The surface this antibody Fv covers is a patchwork of helices and loops, with aromatic and aliphatic side chains bordered by polar ones. It belongs to an HTH araC/xylS-type domain-containing protein from Staphylococcus. The structures are models, so every effect on binding described here is a prediction.

Target: MCDIHLGGYNNNYSNVTNPLIVNVLNYINENYKRQLTVSKIAEHFFVNASYLSRLFSETLNIPLLKYIRKIKMYNIASDIVTLGFDQDIWKDYGFKSYESYLKNFKKTFDMTPSEFLKNHLSNNMRK

Starting design: VH: QVQLVQSGAEVKKPGSSVKVSCKASGGTFSNFIISWVRQAPGQGLEWMGGIIVSNGTTNYAQKFQGRVTITADESTSTAYMELSSLRSEDTAVYYCARLINQFFQVYLDVWGKGTTVTVSS VL: QSVLTQPPSVSAAPGQKVTISCSGSSSFLKLFGASWYQQLPGTAPKLLIYDDSKRASGIPDRFSGSKSGTSATLGITGLQTGDEADYYCGTYEGLGETIWVFGGGTKLTVL

Computed backbone of the complex, before any changes:
Amino acid sequence: MCDIHLGGYNNNYSNVTNPLIVNVLNYINENYKRQLTVSKIAEHFFVNASYLSRLFSETLNIPLLKYIRKIKMYNIASDIVTLGFDQDIWKDYGFKSYESYLKNFKKTFDMTPSEFLKNHLSNNMRK
Amino acid sequence: QVQLVQSGAEVKKPGSSVKVSCKASGGTFSNFIISWVRQAPGQGLEWMGGIIVSNGTTNYAQKFQGRVTITADESTSTAYMELSSLRSEDTAVYYCARLINQFFQVYLDVWGKGTTVTVSS
Amino acid sequence: QSVLTQPPSVSAAPGQKVTISCSGSSSFLKLFGASWYQQLPGTAPKLLIYDDSKRASGIPDRFSGSKSGTSATLGITGLQTGDEADYYCGTYEGLGETIWVFGGGTKLTVL
């Protein structure tokens, strides 16, 4: 059994009771490889975008947009480690440009994807 | 609320094995992730491994790979850590702790009191 | 080997403020955040701070946490003799075959 599905579904939803937030989390888990915006999610659930953002942050202690970024970047990092480096992986995750992808990856990990892979391999060798 | 109660102190000979228990009360044990952390006298905290109770998935620190086995029994709400081929360097206090992993917020929120294991010849 | 570096000791007088740093080469520190643990002499560790700056239940607000880049900081104001303890930072490290890592620990002496 491999741990390929390590994205946000390792999250424990059992203490989340707000039905809208549960549905939003499920929607993100099903669609994180697509271009997701707060506006698109709010539109899908027929709610105001500002209201959704506030409710999400109050319920889960993390801003919705930050959560979406972390989910995408976590799964990209997992793919890089398990499937190898792929210069075009950002297209599979709905980014409009390589530059936007690099910006988000660096914001999340403070390094480039190639540096990330090198550090991961180096850390595993020293263990 | 949630409490983790560990088994009592152990004195072991080199080359033997020890199995420490960690019984949970409160909460829903099947939703827990249990980590094991040890601390040798005068030393820092050292993570050994953990188990996702719901599906039995284990992860072990490389240093202990091959010597440590972590298990969980849902019917008794108890996790176990077994360390084999004991050496004097394994003399330590062994803690279990619950790992919370929620929405990229990861931390050890509840700790057992620890189990002292002494390995002596 | 720890990827999180802490000073081995710090000291300050009662009523003063102290900070304890936790510097990481861990690529996951920004993704998963840092948490801080207090270990009073002869006792088990106790969670103080999670996700860089959030206090655990029952922890007074004189304990604070922050993070800048790859460095996390625990702050303690209004030091009391009962704060004399070892302090550890920790974070979740890796993907798949993931491990938890602790800093080396910092002994706080209240003089």

Numbering is sequential along each chain. Binder residues are marked VH or VL, and unmarked residues belong to the target.

## Variant 1

Q: VH Q102 hydrogen-bonds to N15, and VH F103 packs against Y13, V16, L25, L60 and Y67. Is predicted binding preserved, improved, or reduced following VH Q102N + VH F103I?

A: Reduced. The asparagine only grazes N12, and the isoleucine loses V16. Both side chains are smaller, so lost reach is a plausible cause. The starting design remains the running best.

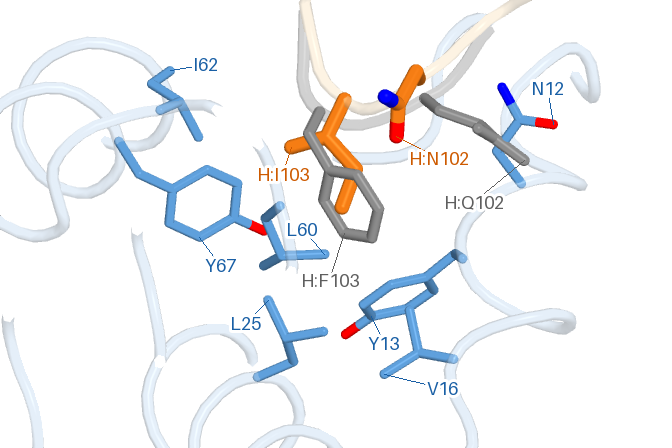
VH Q102N + VH F103I near N12, Y13, V16, L25, L60 and Y67, with old side chains gray, new ones orange and target residues blue. These views use one predicted model apiece and draw its polar contacts as dashes; the description keeps to bonds found in a majority of the models.

## Variant 2

Q: VH N101 brushes N10 and N12, while VL S27 rests against F116. Does VH N101S + VL S27T reduce predicted affinity?

A: No, affinity seems steady. The serine grazes Y9, the threonine keeps F116, and VL L95 picks up V81. These conservative mutations apparently disturb little, and neither is kept.

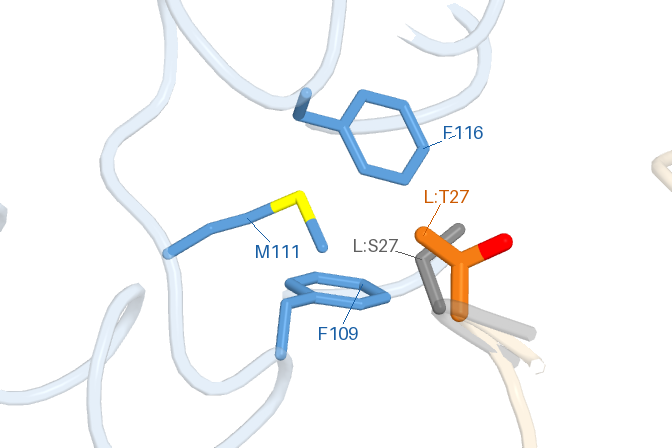
VL S27T beside F109, M111 and F116.

## Variant 3

Q: VH Q105 hydrogen-bonds to the L60 backbone and lies against N61. VL L95 contacts Y74, A77, S78 and F116. Does VH Q105K + VL L95F compromise modelled recognition?

A: No, recognition improves, and this becomes the running best. The phenylalanine keeps the leucine's partners and adds V81 and H120, suggesting that a ring fills this largely hydrophobic site better. The lysine keeps only the L60 bond. Elsewhere, VL V3 and VL S25 reach N123, while VL K54 releases N61. The pair does not separate the mutations' contributions.

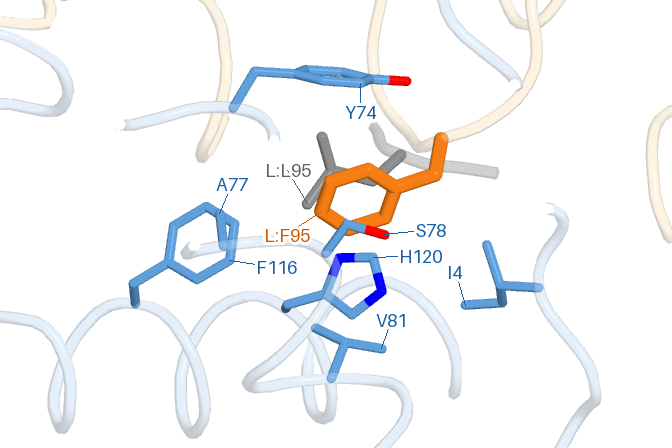
VL L95F among Y74, A77, S78, V81, F116 and H120.

## Variant 4

Q: VH F104 sits among Y9, Y67, K70, I71 and Y74, and VL F32 touches Y9 and Y74. Determine whether predicted binding rises after VH F104S + VL F32V.

A: No, it falls sharply. The serine barely reaches I62, the valine has no stable partner, and the pose shifts, drawing VH F103 off L25 and L60. Removing both rings probably dismantles an aromatic cluster. The running best stays.

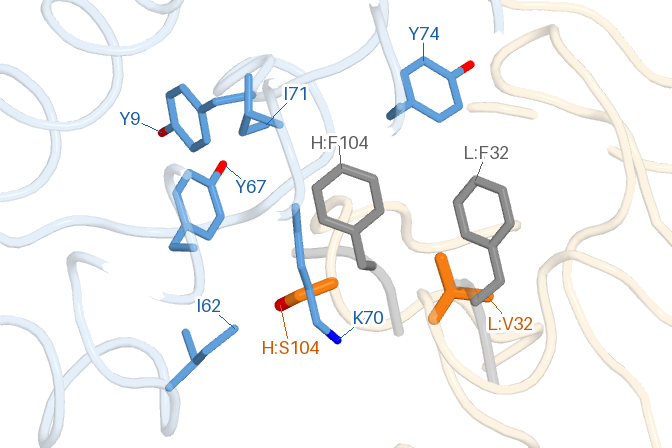
VH F104S + VL F32V near Y9, Y67, K70, I71 and Y74.

## Variant 5

Q: VL S27 touches F116 and hydrogen-bonds to N119. VL L31 nestles among K70, Y74, T108 and F109, and VL E97 bonds to the backbone of Y9 and N10. Is predicted binding gained or reduced with VL S27W + VL L31F + VL E97N?

A: Greatly reduced. The new rings find partners, but the N119 bond and a backbone bond to T108 disappear, and the asparagine makes no lasting contact. Added bulk in CDR-L1 may explain why the binder shifts. Variant 3 remains the running best.

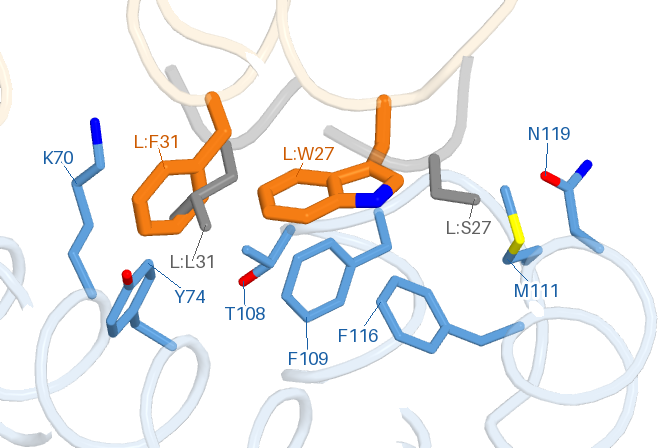
VL S27W + VL L31F near K70, Y74, T108, F109, F116 and N119.

## Variant 6

Q: VH V53 has no stable target contact, whereas VL E97 holds the loop from G8 to N10. Is predicted binding preserved, improved, or reduced following VH V53P + VL E97K?

A: Reduced, by a wide margin. In a shifted pose, the lysine only brushes K127 and VH F104 loses Y9. The proline makes no steady contact, though it could reshape CDR-H2. The contacts cannot assign the blame, and both mutations are dropped.

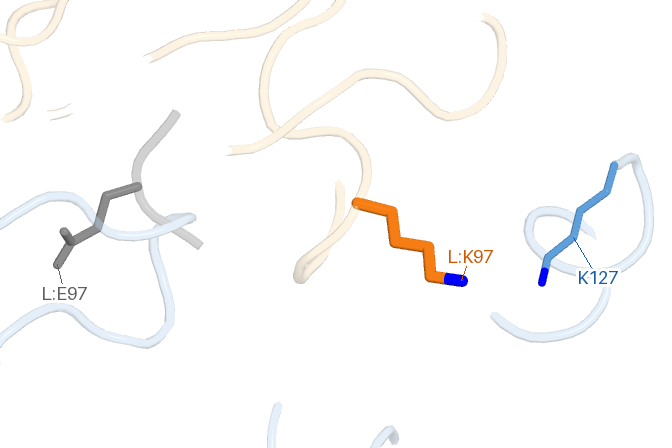
VL E97K near K127, with the old binder laid onto the new pose.

## Variant 7

Q: VL F28 leans on F116, VL L31 lies between K70, Y74, T108 and F109, and VL F95 spans Y74 to H120. Does VL F28H + VL L31G + VL F95G reduce predicted affinity?

A: Yes, affinity seems to decrease steeply, and no reliable pose emerges. Glycine offers no side chain and makes loops more flexible, so the light chain probably loses much of its hydrophobic grip. The running best stands.

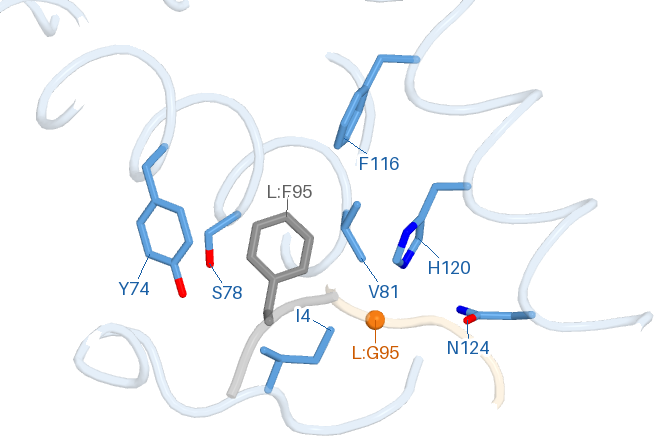
VL F95G near Y74, S78, V81, F116 and H120, laid onto the earlier design's pose.

## Variant 8

Q: VH F103 contacts Y13, V16, L25, L60 and Y67, VH K105 bonds to the L60 backbone, and VL F32 touches Y9 and Y74. Does VH F103H + VH K105W + VL F32A compromise modelled recognition?

A: Yes, severely, and the binder cannot be placed with confidence. A more polar ring in a hydrophobic site, a bulky tryptophan and a deleted ring could each contribute. None is carried forward.

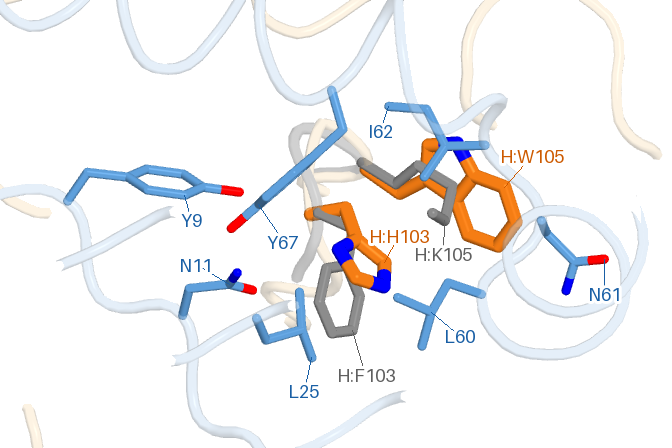
VH F103H + VH K105W near L25, L60, N61 and Y67, laid onto the earlier design's pose.

## Variant 9

Q: VH K105 reaches the L60 backbone, and VL F32 packs against Y9 and Y74. Determine whether predicted binding rises after VH K105G + VL F32L.

A: No, it falls a long way. Neither new residue holds the target, the pose moves, and VH F104 loses Y9. Leucine may be a poor substitute for a flat ring beside tyrosines, though the lost L60 bond could also matter. The running best is unchanged.

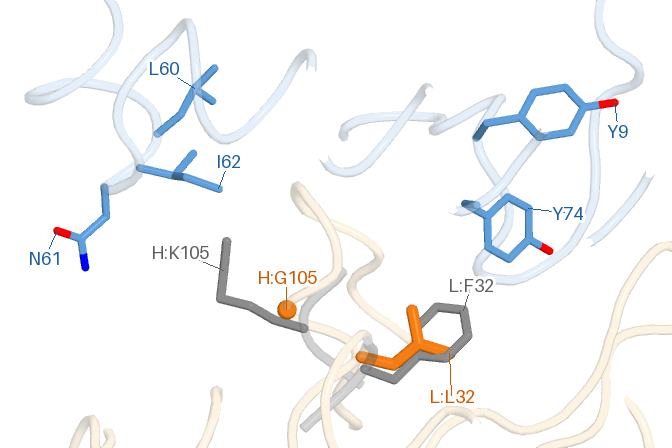
VH K105G + VL F32L near Y9, L60, N61 and Y74.

## Variant 10

Q: VH N101 hydrogen-bonds to Y9, VL S26 skims M111, N119 and N123, and VL L31 occupies its site by T108 and F109. Is predicted binding gained or reduced with VH N101E + VL S26E + VL L31Y?

A: Heavily reduced, with no dependable pose to inspect. Tyrosine may crowd the leucine's site, and the glutamates could be costly to bury. The variant is set aside.

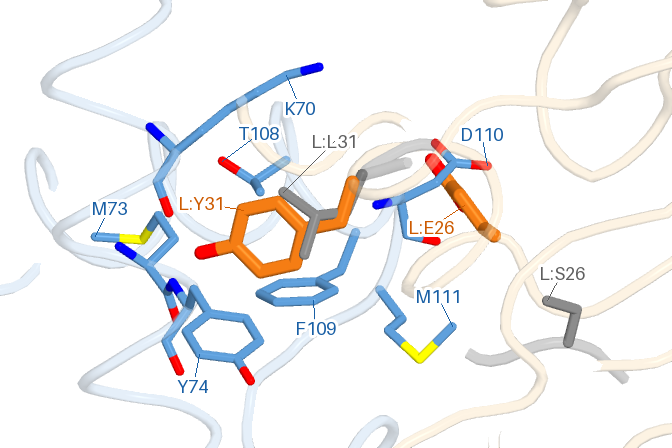
VL S26E + VL L31Y near K70, Y74, T108, F109 and M111, laid onto the earlier design's pose.

## Variant 11

Q: VL L31 packs against K70, Y74, T108 and F109, while VL E97 bonds to the backbone of Y9 and N10. Is predicted binding preserved, improved, or reduced following VL L31D + VL E97K?

A: Much reduced, and the pose is uncertain. Despite nearby K70, aspartate probably suits this site poorly, since burying a charge means stripping away its water. The lysine's share is unknown, and the running best stays.

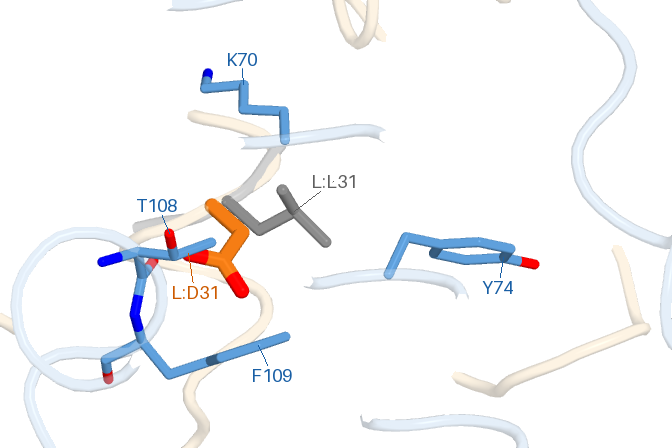
VL L31D near K70, Y74, T108 and F109, laid onto the earlier design's pose.

## Variant 12

Q: VH N101 bonds to and packs against Y9, and VL F95 touches Y74, A77, S78, V81, F116 and H120. Does VH N101D + VL F95L reduce predicted affinity?

A: Yes, affinity seems to decrease. The aspartate preserves the Y9 contacts, but the leucine misses H120, and VL E93 loses its bond to N123. This supports a preference for the ring, although the new charge may also count. Variant 3 is retained.

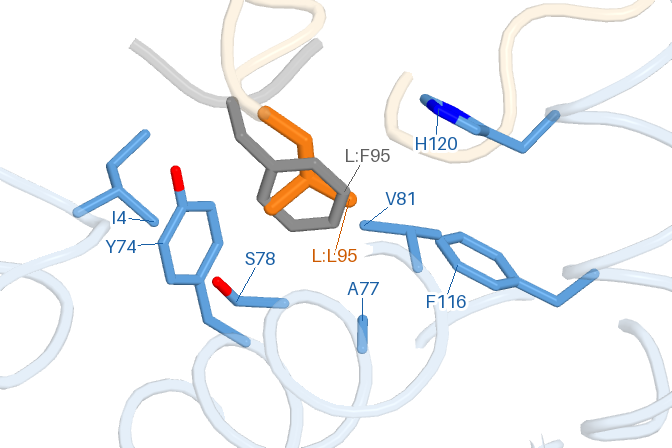
VL F95L among Y74, A77, S78, V81, F116 and H120.

## Variant 13

Q: VL S26 lightly touches M111, N119 and N123, and VL L31 fits against K70, Y74, T108 and F109. Does VL S26E + VL L31R compromise modelled recognition?

A: Yes, badly, leaving no trustworthy pose. Arginine is long and charged, a likely mismatch for a compact hydrophobic site beside K70, though the glutamate may share responsibility. Neither is kept.

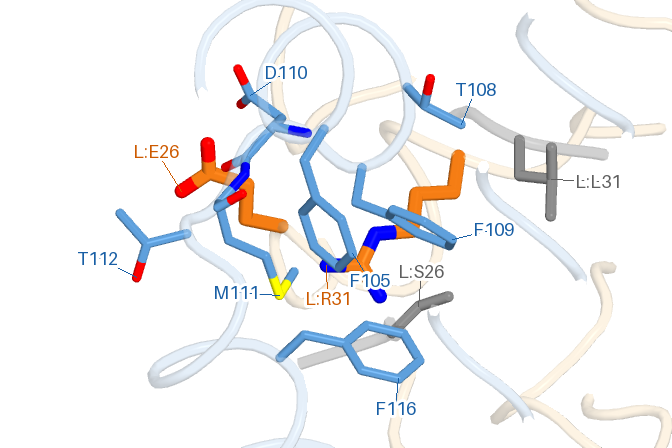
VL S26E + VL L31R near T108, F109, D110, M111 and F116, laid onto the earlier design's pose.

## Variant 14

Q: VH K105 bonds to the L60 backbone, VL Y92 has no steady target contact, and VL E97 engages G8, Y9 and N10. Determine whether predicted binding rises after VH K105Q + VL Y92Q + VL E97K.

A: Yes, it rises, giving a new running best. VH Q105 keeps L60 and hydrogen-bonds to N61, which VL K54 also regains. VL K97 packs against Y9 and bonds to the N10 backbone, while VL Q92 has no stable partner. The restored polar network may help, but no mutation is isolated. VL E97K also appeared in two heavy losses, so its value may depend on its companions.

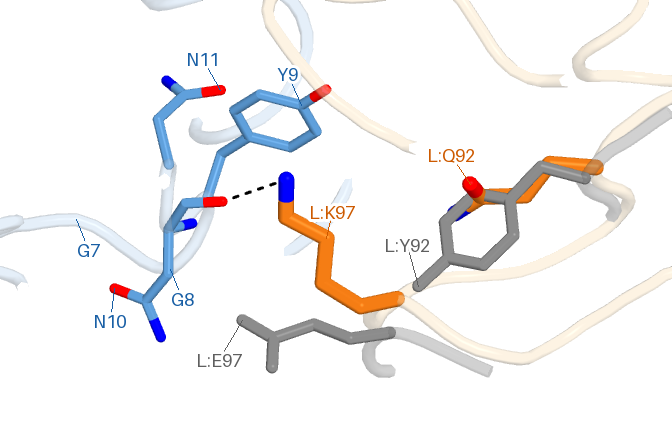
VL Y92Q + VL E97K beside G8, Y9, N10 and N11.

## What the target wants

Variant 14 is the best overall, predicted to bind far better than the start. It carries VL Y92Q + VL L95F + VL E97K, with VH back at its original sequence.

Final design: VH: QVQLVQSGAEVKKPGSSVKVSCKASGGTFSNFIISWVRQAPGQGLEWMGGIIVSNGTTNYAQKFQGRVTITADESTSTAYMELSSLRSEDTAVYYCARLINQFFQVYLDVWGKGTTVTVSS VL: QSVLTQPPSVSAAPGQKVTISCSGSSSFLKLFGASWYQQLPGTAPKLLIYDDSKRASGIPDRFSGSKSGTSATLGITGLQTGDEADYYCGTQEGFGKTIWVFGGGTKLTVL

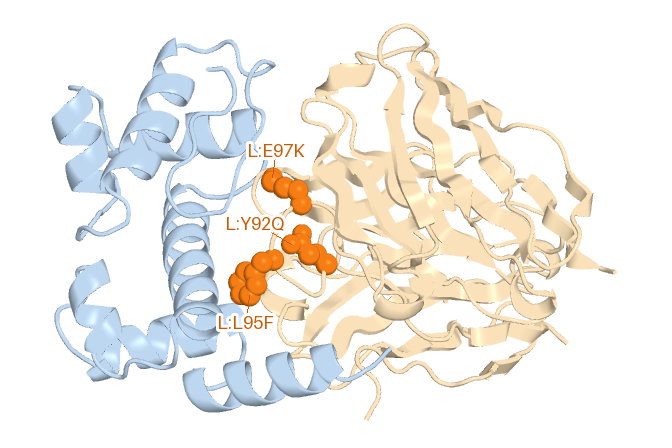
The whole final complex, with the target pale blue, the binder pale orange and side chains that differ from the start as orange spheres.

The predictions favor aromatic side chains on the hydrophobic surface: VH F103 against L25, L60 and Y67, VH F104 and VL F32 around Y9 and Y74, and VL F95 reaching V81 and H120. They also favor leucine at VL 31, where every variant with a smaller, aromatic or charged replacement fares far worse.

Around this core, the models favor polar partners: VH Q105 for L60 and N61, VL K30 for a salt bridge with D110, and a long side chain at VL 97 that reaches the N10 backbone. Since mutations always came in groups, these preferences are inferences. The changes they argue against are shrinking the central rings, crowding CDR-L1 and placing charge in the site of VL L31.